Designing a nanobody against a BrnT family toxin

The target was a bacterial BrnT family toxin: MRKHGVDFADAATIFDDPLAVTVPDEGTEESRFVTIGSDAQARVLVVVYVWRDVRIRIISARRASRSEWRQYEG

The starting nanobody, numbered sequentially like the target, was: DVQLVESGGGSVQAGGSLRLSCAASGKPDSIRIYGWFRQAPGKEREGVAAGMVNQVFPYYADSVKGRFTVSLDNAENTVYLQMNSLKPEDTALYYCAAWPGNGITLSFLDGPDYWGQGTQVTVSS

A model of the two together, with the target as the first chain:
């Protein structure tokens, strides 16, 4: 299911960003991860995903806040 | 237009280690997810491990967590599966597999686009 706003196909392009930062998502699902990265449109996004078997499934995608953008830039 | 060639299979005793390699050629820069599958005789093929290019948190099946490690050498376009503490139930034909770009989030119904021919791993007790 796609979410309106940030298209998941576009959001997936952050995984091509060599500067993207990934951390485990705190919660009950140990396989959930959060990646902050730049997409093909040069937007800094926050993408939550899981591994389902050997495949990636994006759960949510949104634009980064100002503080998250600063974290991405270091 | 991507070719995958596995190597490193063989026979070992339980508790032993093997390292599988999967060399990618053709257009390897198009790969976004690389994976390892295995199929034992009479069983369905199962995913073992997977990784994304430029990410550090790979997927592992519960049956191999803590024993297997997947990694990618971008300079050599080679994917590895380090298998430690091998058990007889790890005996299977191991396949390298790959998904090109644009397939990560849109294609949860589709399997990998590219497959190697497989390399046999036999673990004896």
């Amino acid at each position: 299911m796609r979410k309106h706003g940030v298209d998941f196909a576009d959001a997936a392009t952050i995984f091509d960003d060599p500067l993207a930062v990934t951390v485990p998502d705190e919660g009950t699902e140990e396989s959930r991860f959060v990646t902050i990265g730049s997409d093909a449109q040069a937007r800094v996004l926050v993408v939550v995903y899981v591994w389902r078997d050997v495949r990636i499934r994006i759960i949510s995608a949104r634009r980064a806040s100002r503080s998250e953008w600063r974290q991405y830039e270091g | 237009d991507v070719q995958l060639v596995e190597s490193g299979g063989g026979s070992v005793q339980a508790g032993g280690s093997l390292r599988l390699s999967c060399a990618a050629s053709g257009k390897p820069d198009s790969i976004r997810i690389y994976g390892w599958f295995r199929q034992a005789p009479g069983k369905e093929r199962e995913g073992v491990a997977a990784g994304m290019v430029n990410q550090v948190f790979p997927y592992y099946a519960d049956s191999v967590k803590g024993r297997f490690t997947v990694s990618l050498d971008n300079a050599e376009n080679t994917v590895y599966l380090q298998m430690n503490s091998l058990k007889p139930e790890d005996t299977a034909l191991y396949y390298c597999a790959a998904w090109p770009g644009n397939g990560i989030t849109l294609s949860f119904l589709d399997g990998p686009d590219y497959w190697g021919q497989g390399t046999q791993v036999t673990v004896s007790s």

All structures and binding changes here came from a model's predictions, not from measurements.

The first nanobody mutant was A50→T + F57→W + W99→Q. A50 had rested against target W51 and V54, F57 against target T22, V23, P24 and F33, and W99 against target V54 and R55. Computed binding went down. The mutant could not be placed reliably on the toxin, leaving the cause open.

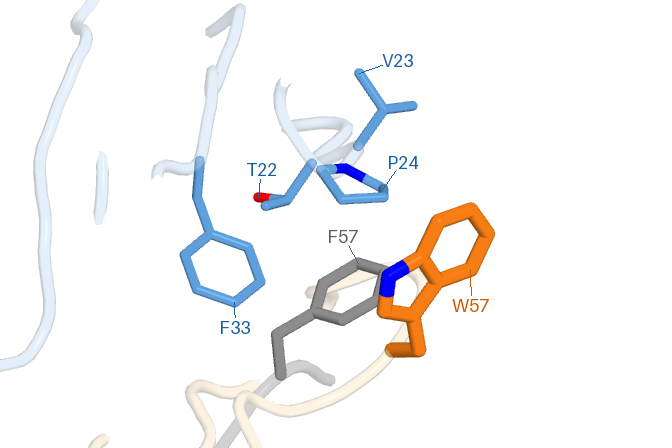
F57→W near target T22, V23, P24 and F33, with the old side chain gray, the new one orange and target residues blue. Dashes in these pictures mark polar contacts in a single prediction; the discussion ignores those that don't recur across predictions.

Next came N54→L + F57→I + F108→W. N54 had touched target P18, F57 had covered the target's P24 patch, and F108 had made a backbone hydrogen bond with target R55. A weaker binder was predicted, with no dependable structure. Isoleucine may have covered the patch less well than a flat ring.

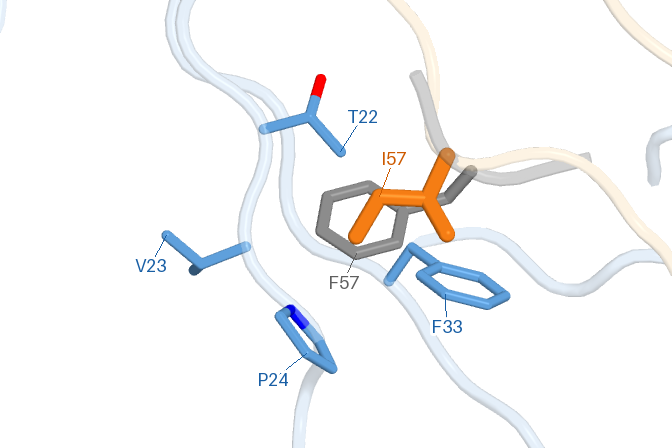
F57→I beside target T22, V23, P24 and F33.

In M52→G + Q55→D, the methionine had nestled among target F15, Y49, W51 and I56, and the glutamine had hydrogen bonded to target T22. Computed binding fell. The binding geometry was uncertain, but glycine would have no side chain to fill that hydrophobic cluster.

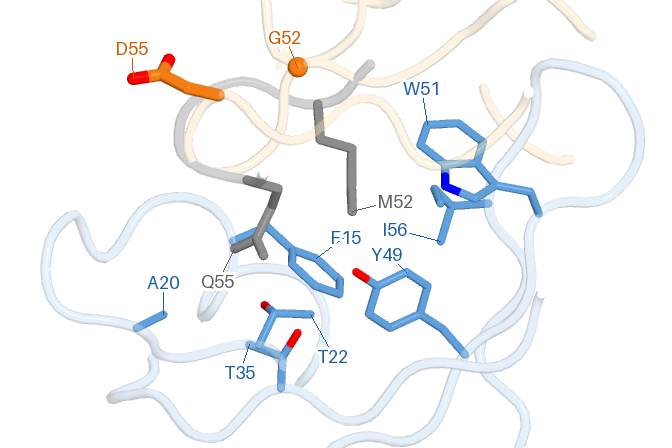
M52→G + Q55→D laid onto the earlier pose, near target F15, T22, Y49, W51 and I56.

L106→H + L109→I changed two leucines in the CDR3 loop that had grazed target A9 and R55, respectively. Computed binding was about level, and the start remained the running best. H106 had no lasting contact and I109 stayed peripheral, while binder I104 gained contact with target A12 and F15 to no evident net benefit.

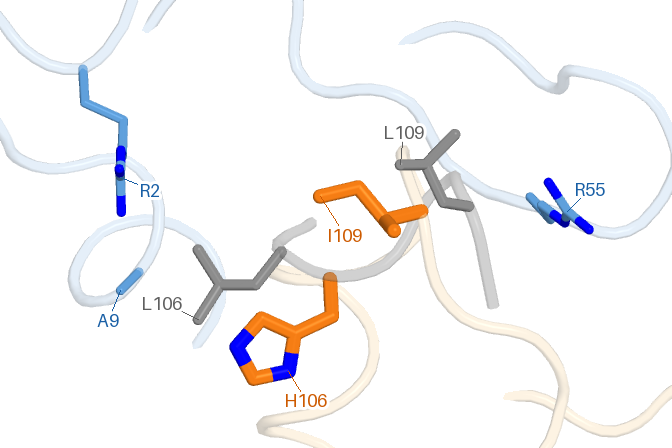
L106→H + L109→I near target R2, A9 and R55.

F57→Y + F108→G altered the ring on the target's P24 patch and the residue bonded to target R55. Predicted binding hardly moved, and neither replacement was kept. Y57 retained target T22, P24 and F33 and a backbone hydrogen bond with target W51, suggesting that a similar ring could serve. G108 only brushed target R55 and I56.

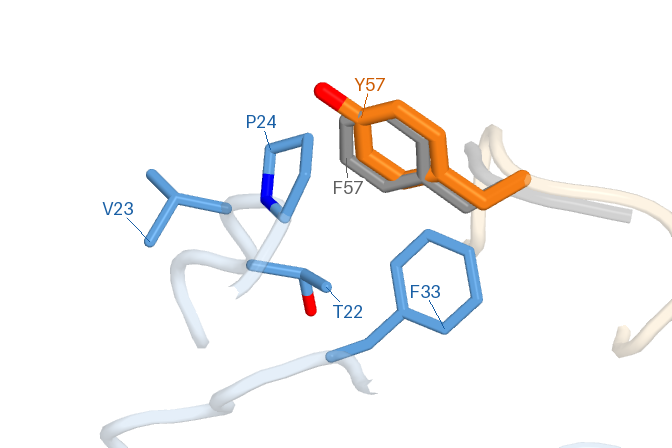
F57→Y with target T22, V23, P24 and F33.

A50→Y + W99→M + F108→W replaced residues that between them had met target W51, V54 and R55. This was expected to be a weaker binder. No reliable complex emerged, though tyrosine may have been too large for the alanine's space.

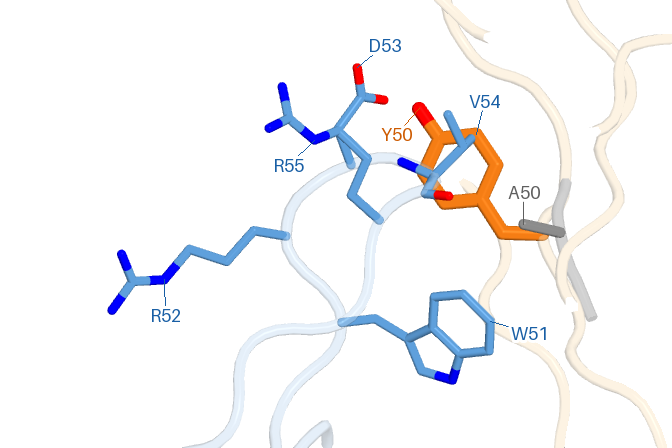
A50→Y laid onto the earlier pose, beside target W51 through R55.

In I33→K + P58→L + I104→L, I33 had leaned on target W51 and I56, P58 had skimmed target W51, and I104 had lacked a consistent partner. Computed binding dropped, and the placement was unclear. Putting a charged lysine against hydrophobic side chains was one possible cost.

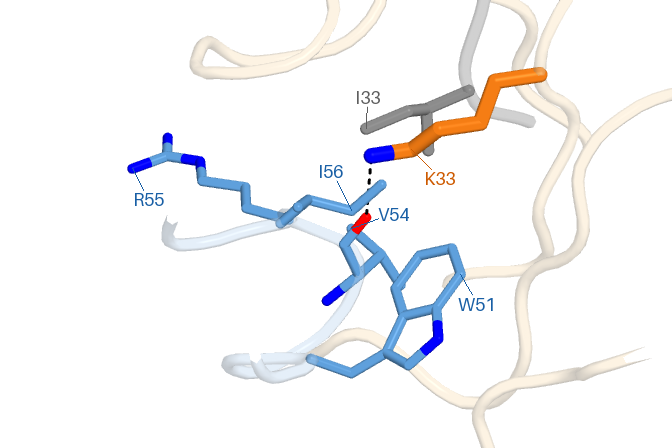
I33→K near target W51, V54, R55 and I56.

M52→L + W99→G + L106→E followed. M52 had occupied the target's hydrophobic cluster, W99 had lain against target V54 and R55, and L106 had grazed target A9. Computed binding rose sharply, making this the running best.

L52 kept target F15, Y49, W51 and I56, G99 made no steady contact, and E106 just reached target R57. Binder R32 shifted its packing from target D16 to F15, while binder N54 gained target D17 and a hydrogen bond to the backbone of target D16. Losing the bulky tryptophan may have let CDR3 settle differently, but no replacement could be credited alone.

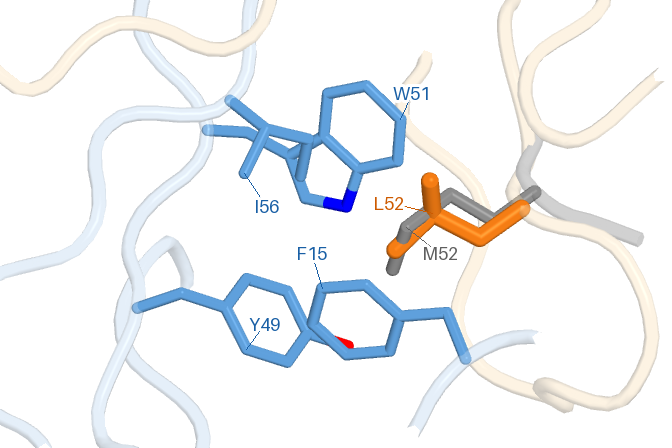
M52→L among target F15, Y49, W51 and I56.

On that new background came P58→A + E106→D + L109→F. P58 and E106 had lightly touched target W51 and R57, respectively, while L109 had lain against target I56, paired backbone to backbone. Computed binding fell steeply. F109 kept the pairing and reached target A12, F15 and I58, and D106 stayed marginal. A58 lost contact, and binder F57 lost its backbone bond with target W51. Perhaps the rigid proline had held its neighbor in place.

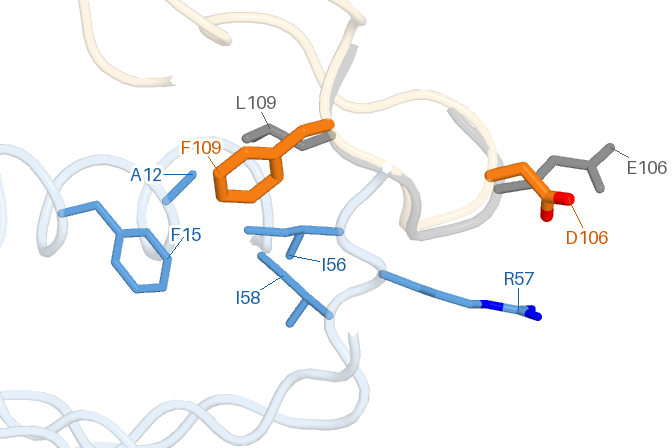
L109→F + E106→D near target A12, F15, I56, R57 and I58.

In I33→D + F57→N + F108→L, I33 had brushed target W51 and V54, F57 had covered target T22, P24 and F33, and F108 had rested among target R52, R55 and R57. A much weaker binder was expected, and its position was unresolved. Losing both rings plausibly mattered, since aromatic faces suit both hydrophobic patches and the flat ends of arginines.

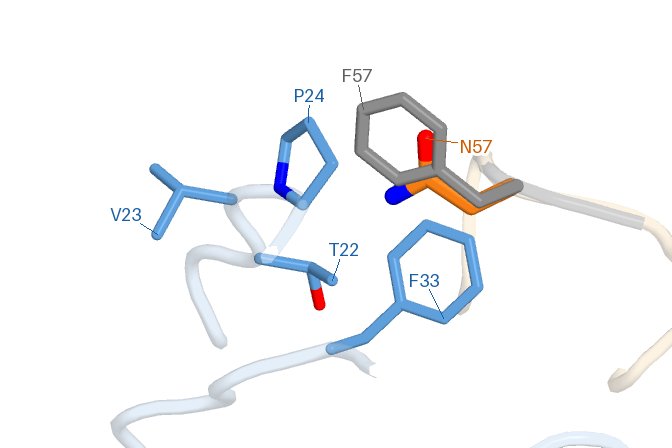
F57→N beside target T22, V23, P24 and F33.

V53→I + S107→I replaced a valine at the edge of target F15 and a serine that had touched target F8 and R57 and paired backbones with target I58. Computed binding went down. I53 had no stable contact, I107 only grazed target I56, and binder I104 lost target F8 and A9. A branched side chain may not have fitted where the backbones came so close.

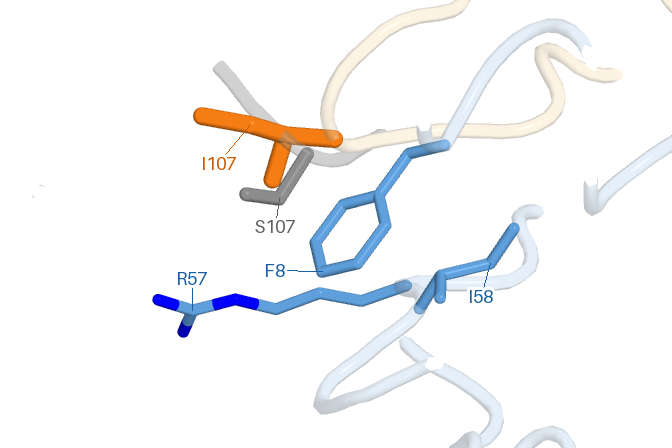
S107→I near target F8, R57 and I58.

With R32→Y + A50→L, the arginine had touched target F15 and formed a salt bridge with target D16, and the alanine had met target W51 and V54. The prediction was for weaker binding. Both new residues kept those neighbors, but the salt bridge was gone, a likely cost. Binder Q55 also lost its hydrogen bond to target T22.

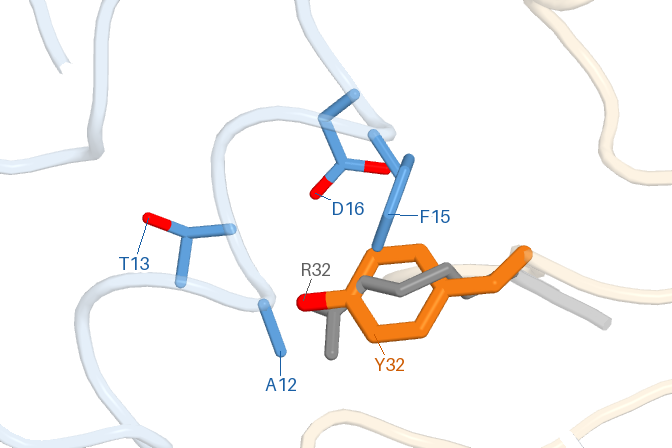
R32→Y beside target A12, T13, F15 and D16.

L52→M + N54→L changed the leucine in the target's hydrophobic cluster and the asparagine along target D16, D17 and P18. Computed binding held about steady, so the running best stayed. M52 touched target F15, Y49 and I56, and L54 lay against target D16 and P18. The asparagine's hydrogen bond seemed dispensable.

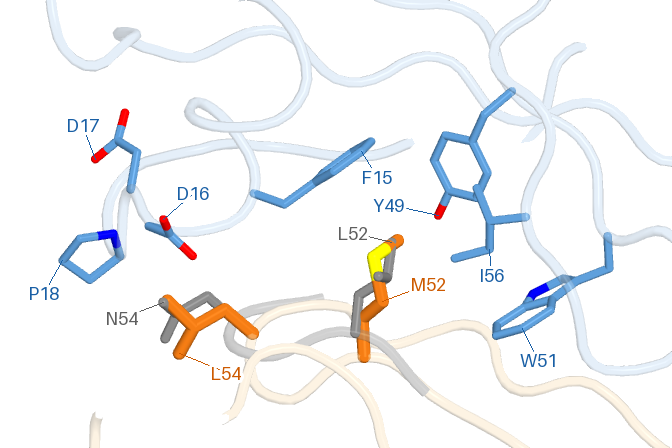
L52→M + N54→L with target F15, D16, P18, Y49 and I56.

R32→D + F108→L replaced the partners of target D16 and of target R52, R55 and R57. Computed binding plunged. D32 put a negative charge near target D16, and L108 made no consistent contact. The nanobody shifted, parting binder L52 from target I56 and binder N54 from target D16 and D17. Charge repulsion and the missing ring could both have contributed.

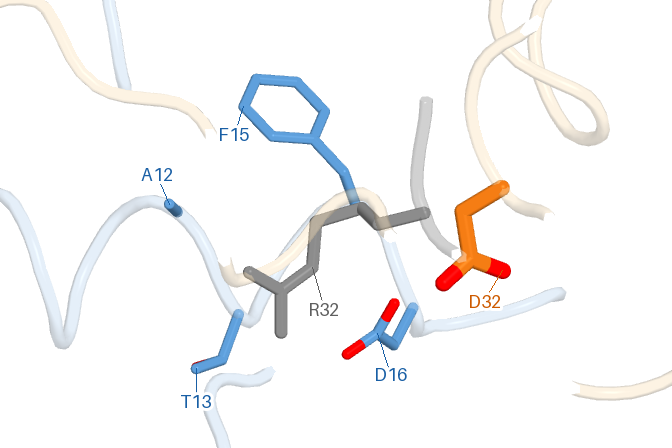
R32→D near target A12, T13, F15 and D16.

In L52→V + N54→H, the leucine had contacted target F15, Y49, W51 and I56, and the asparagine the target's D16 to P18 stretch. This was expected to be a stronger binder and became the running best. V52 gave up target Y49, while binder Q55 settled against target Y49 and T22, losing its hydrogen bond to the latter. H54 lay along target D16, D17 and P18. The smaller valine may have made room for Q55 while the histidine ring covered the loop, though their effects were not separated.

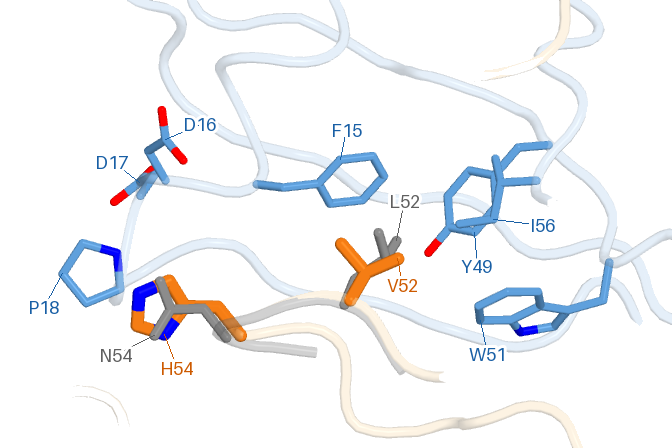
N54→H + L52→V among target F15, D16, D17, P18, Y49, W51 and I56.

R32→T + S107→I + F108→R came next. R32 had bridged to target D16, S107 had met target F8 and I58, and F108 had sat among the target's arginines. Computed binding was far lower. T32 hydrogen bonded to target D16, but I107 and R108 had no steady contacts, and binder I104 lost target F8 and A9. Crowding at 107 and like charges at 108 may have lifted CDR3 away.

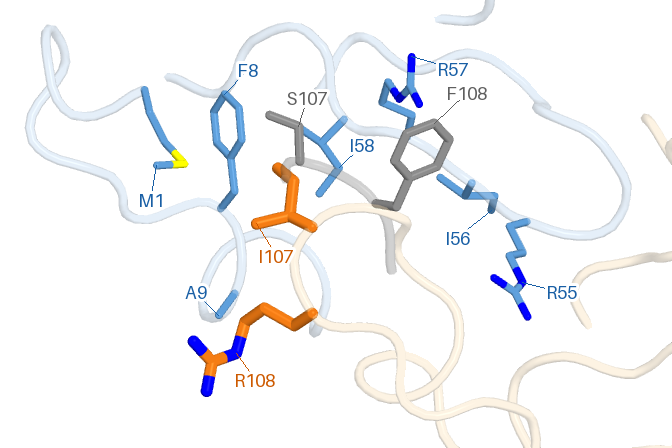
S107→I + F108→R near target F8, A9, R55, R57 and I58.

For V52→L + I104→S, the valine had touched target F15, W51 and I56, and the isoleucine target F8 and A9. A far weaker binder was predicted, without a trustworthy arrangement. Since leucine had been tolerated at 52 before, suspicion fell on the loss of hydrophobic bulk at 104.

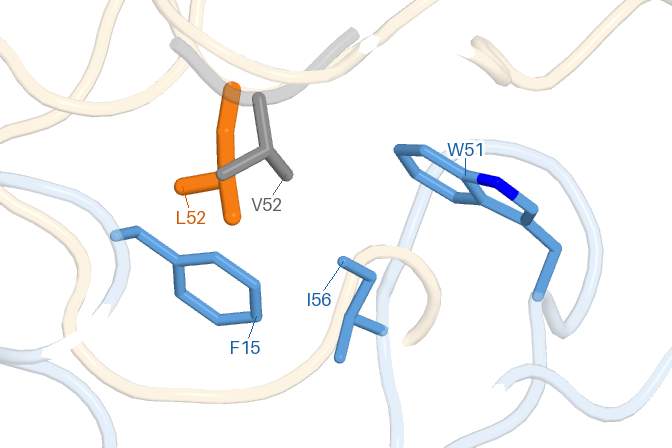
V52→L laid onto the earlier pose, with target F15, W51 and I56.

In V52→L + Q55→N + G111→E, V52 had sat in the hydrophobic cluster, Q55 had contacted target F15, T22 and Y49, and G111 had skimmed target R55. Computed binding was essentially unchanged, and the mutant was not kept. L52 reached target Y49, N55 retained only a hydrogen bond to that tyrosine, and E111 formed a salt bridge with target R55. Gains and losses may have cancelled.

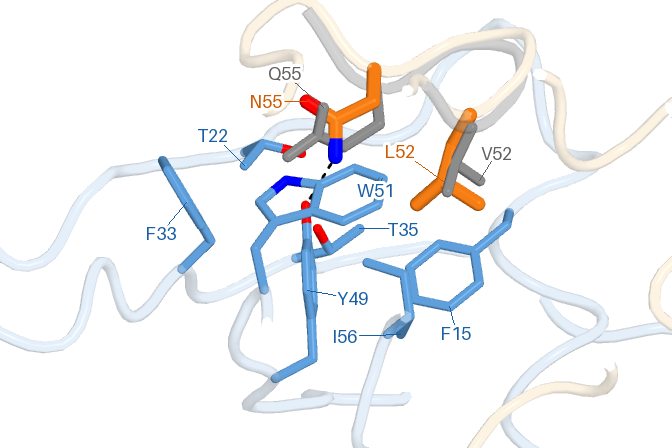
Q55→N + V52→L near target F15, T22, Y49, W51 and I56.

T105→A + S107→I replaced a threonine with no regular partner and the serine beside target F8 and I58. Computed binding went down heavily. There was no reliable structure to explain it, but every mutant carrying I107 had fared worse, hinting that this position needed to stay small.

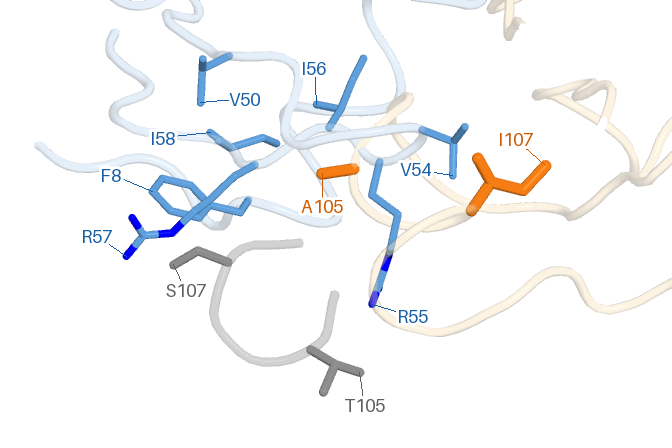
S107→I + T105→A laid onto the earlier pose, near target F8, I56, R57 and I58.

The best design overall carried M52→V + N54→H + W99→G + L106→E. It was predicted to bind far more strongly than the start, with moderate confidence in the modelled interface. Its sequence was: DVQLVESGGGSVQAGGSLRLSCAASGKPDSIRIYGWFRQAPGKEREGVAAGVVHQVFPYYADSVKGRFTVSLDNAENTVYLQMNSLKPEDTALYYCAAGPGNGITESFLDGPDYWGQGTQVTVSS

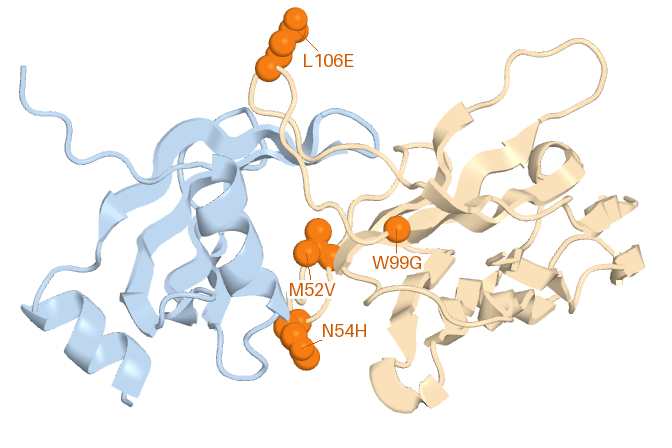
The final complex, with the target pale blue, the binder pale orange and side chains that differ from the start as orange spheres.

Because replacements always came in groups, the lessons for single positions remained inferences. The predictions favored hydrophobic cover for target F15, W51, V54 and I56, supplied by a small binder residue at 50 and an aliphatic one at 52, with binder F37 and Y59 alongside. They favored phenylalanine or tyrosine at binder 57 over target T22, P24 and F33, and arginine at binder 32 opposite target D16. Binder H54 suited the target's D16 to P18 stretch, and an amide at binder 55 could hydrogen bond to target Y49.

In CDR3, the predictions favored backbone pairing of binder S107 and L109 with target I58 and I56, hydrophobic I104 against target F8 and A9, and aromatic F108 among the target's arginines. That arrangement appeared once the binder carried L52, G99 and E106. They disfavored mutants with more bulk at binder 50 or 107, a negative charge at 32, a charge at 33, a positive charge at 108, or no proline at 58.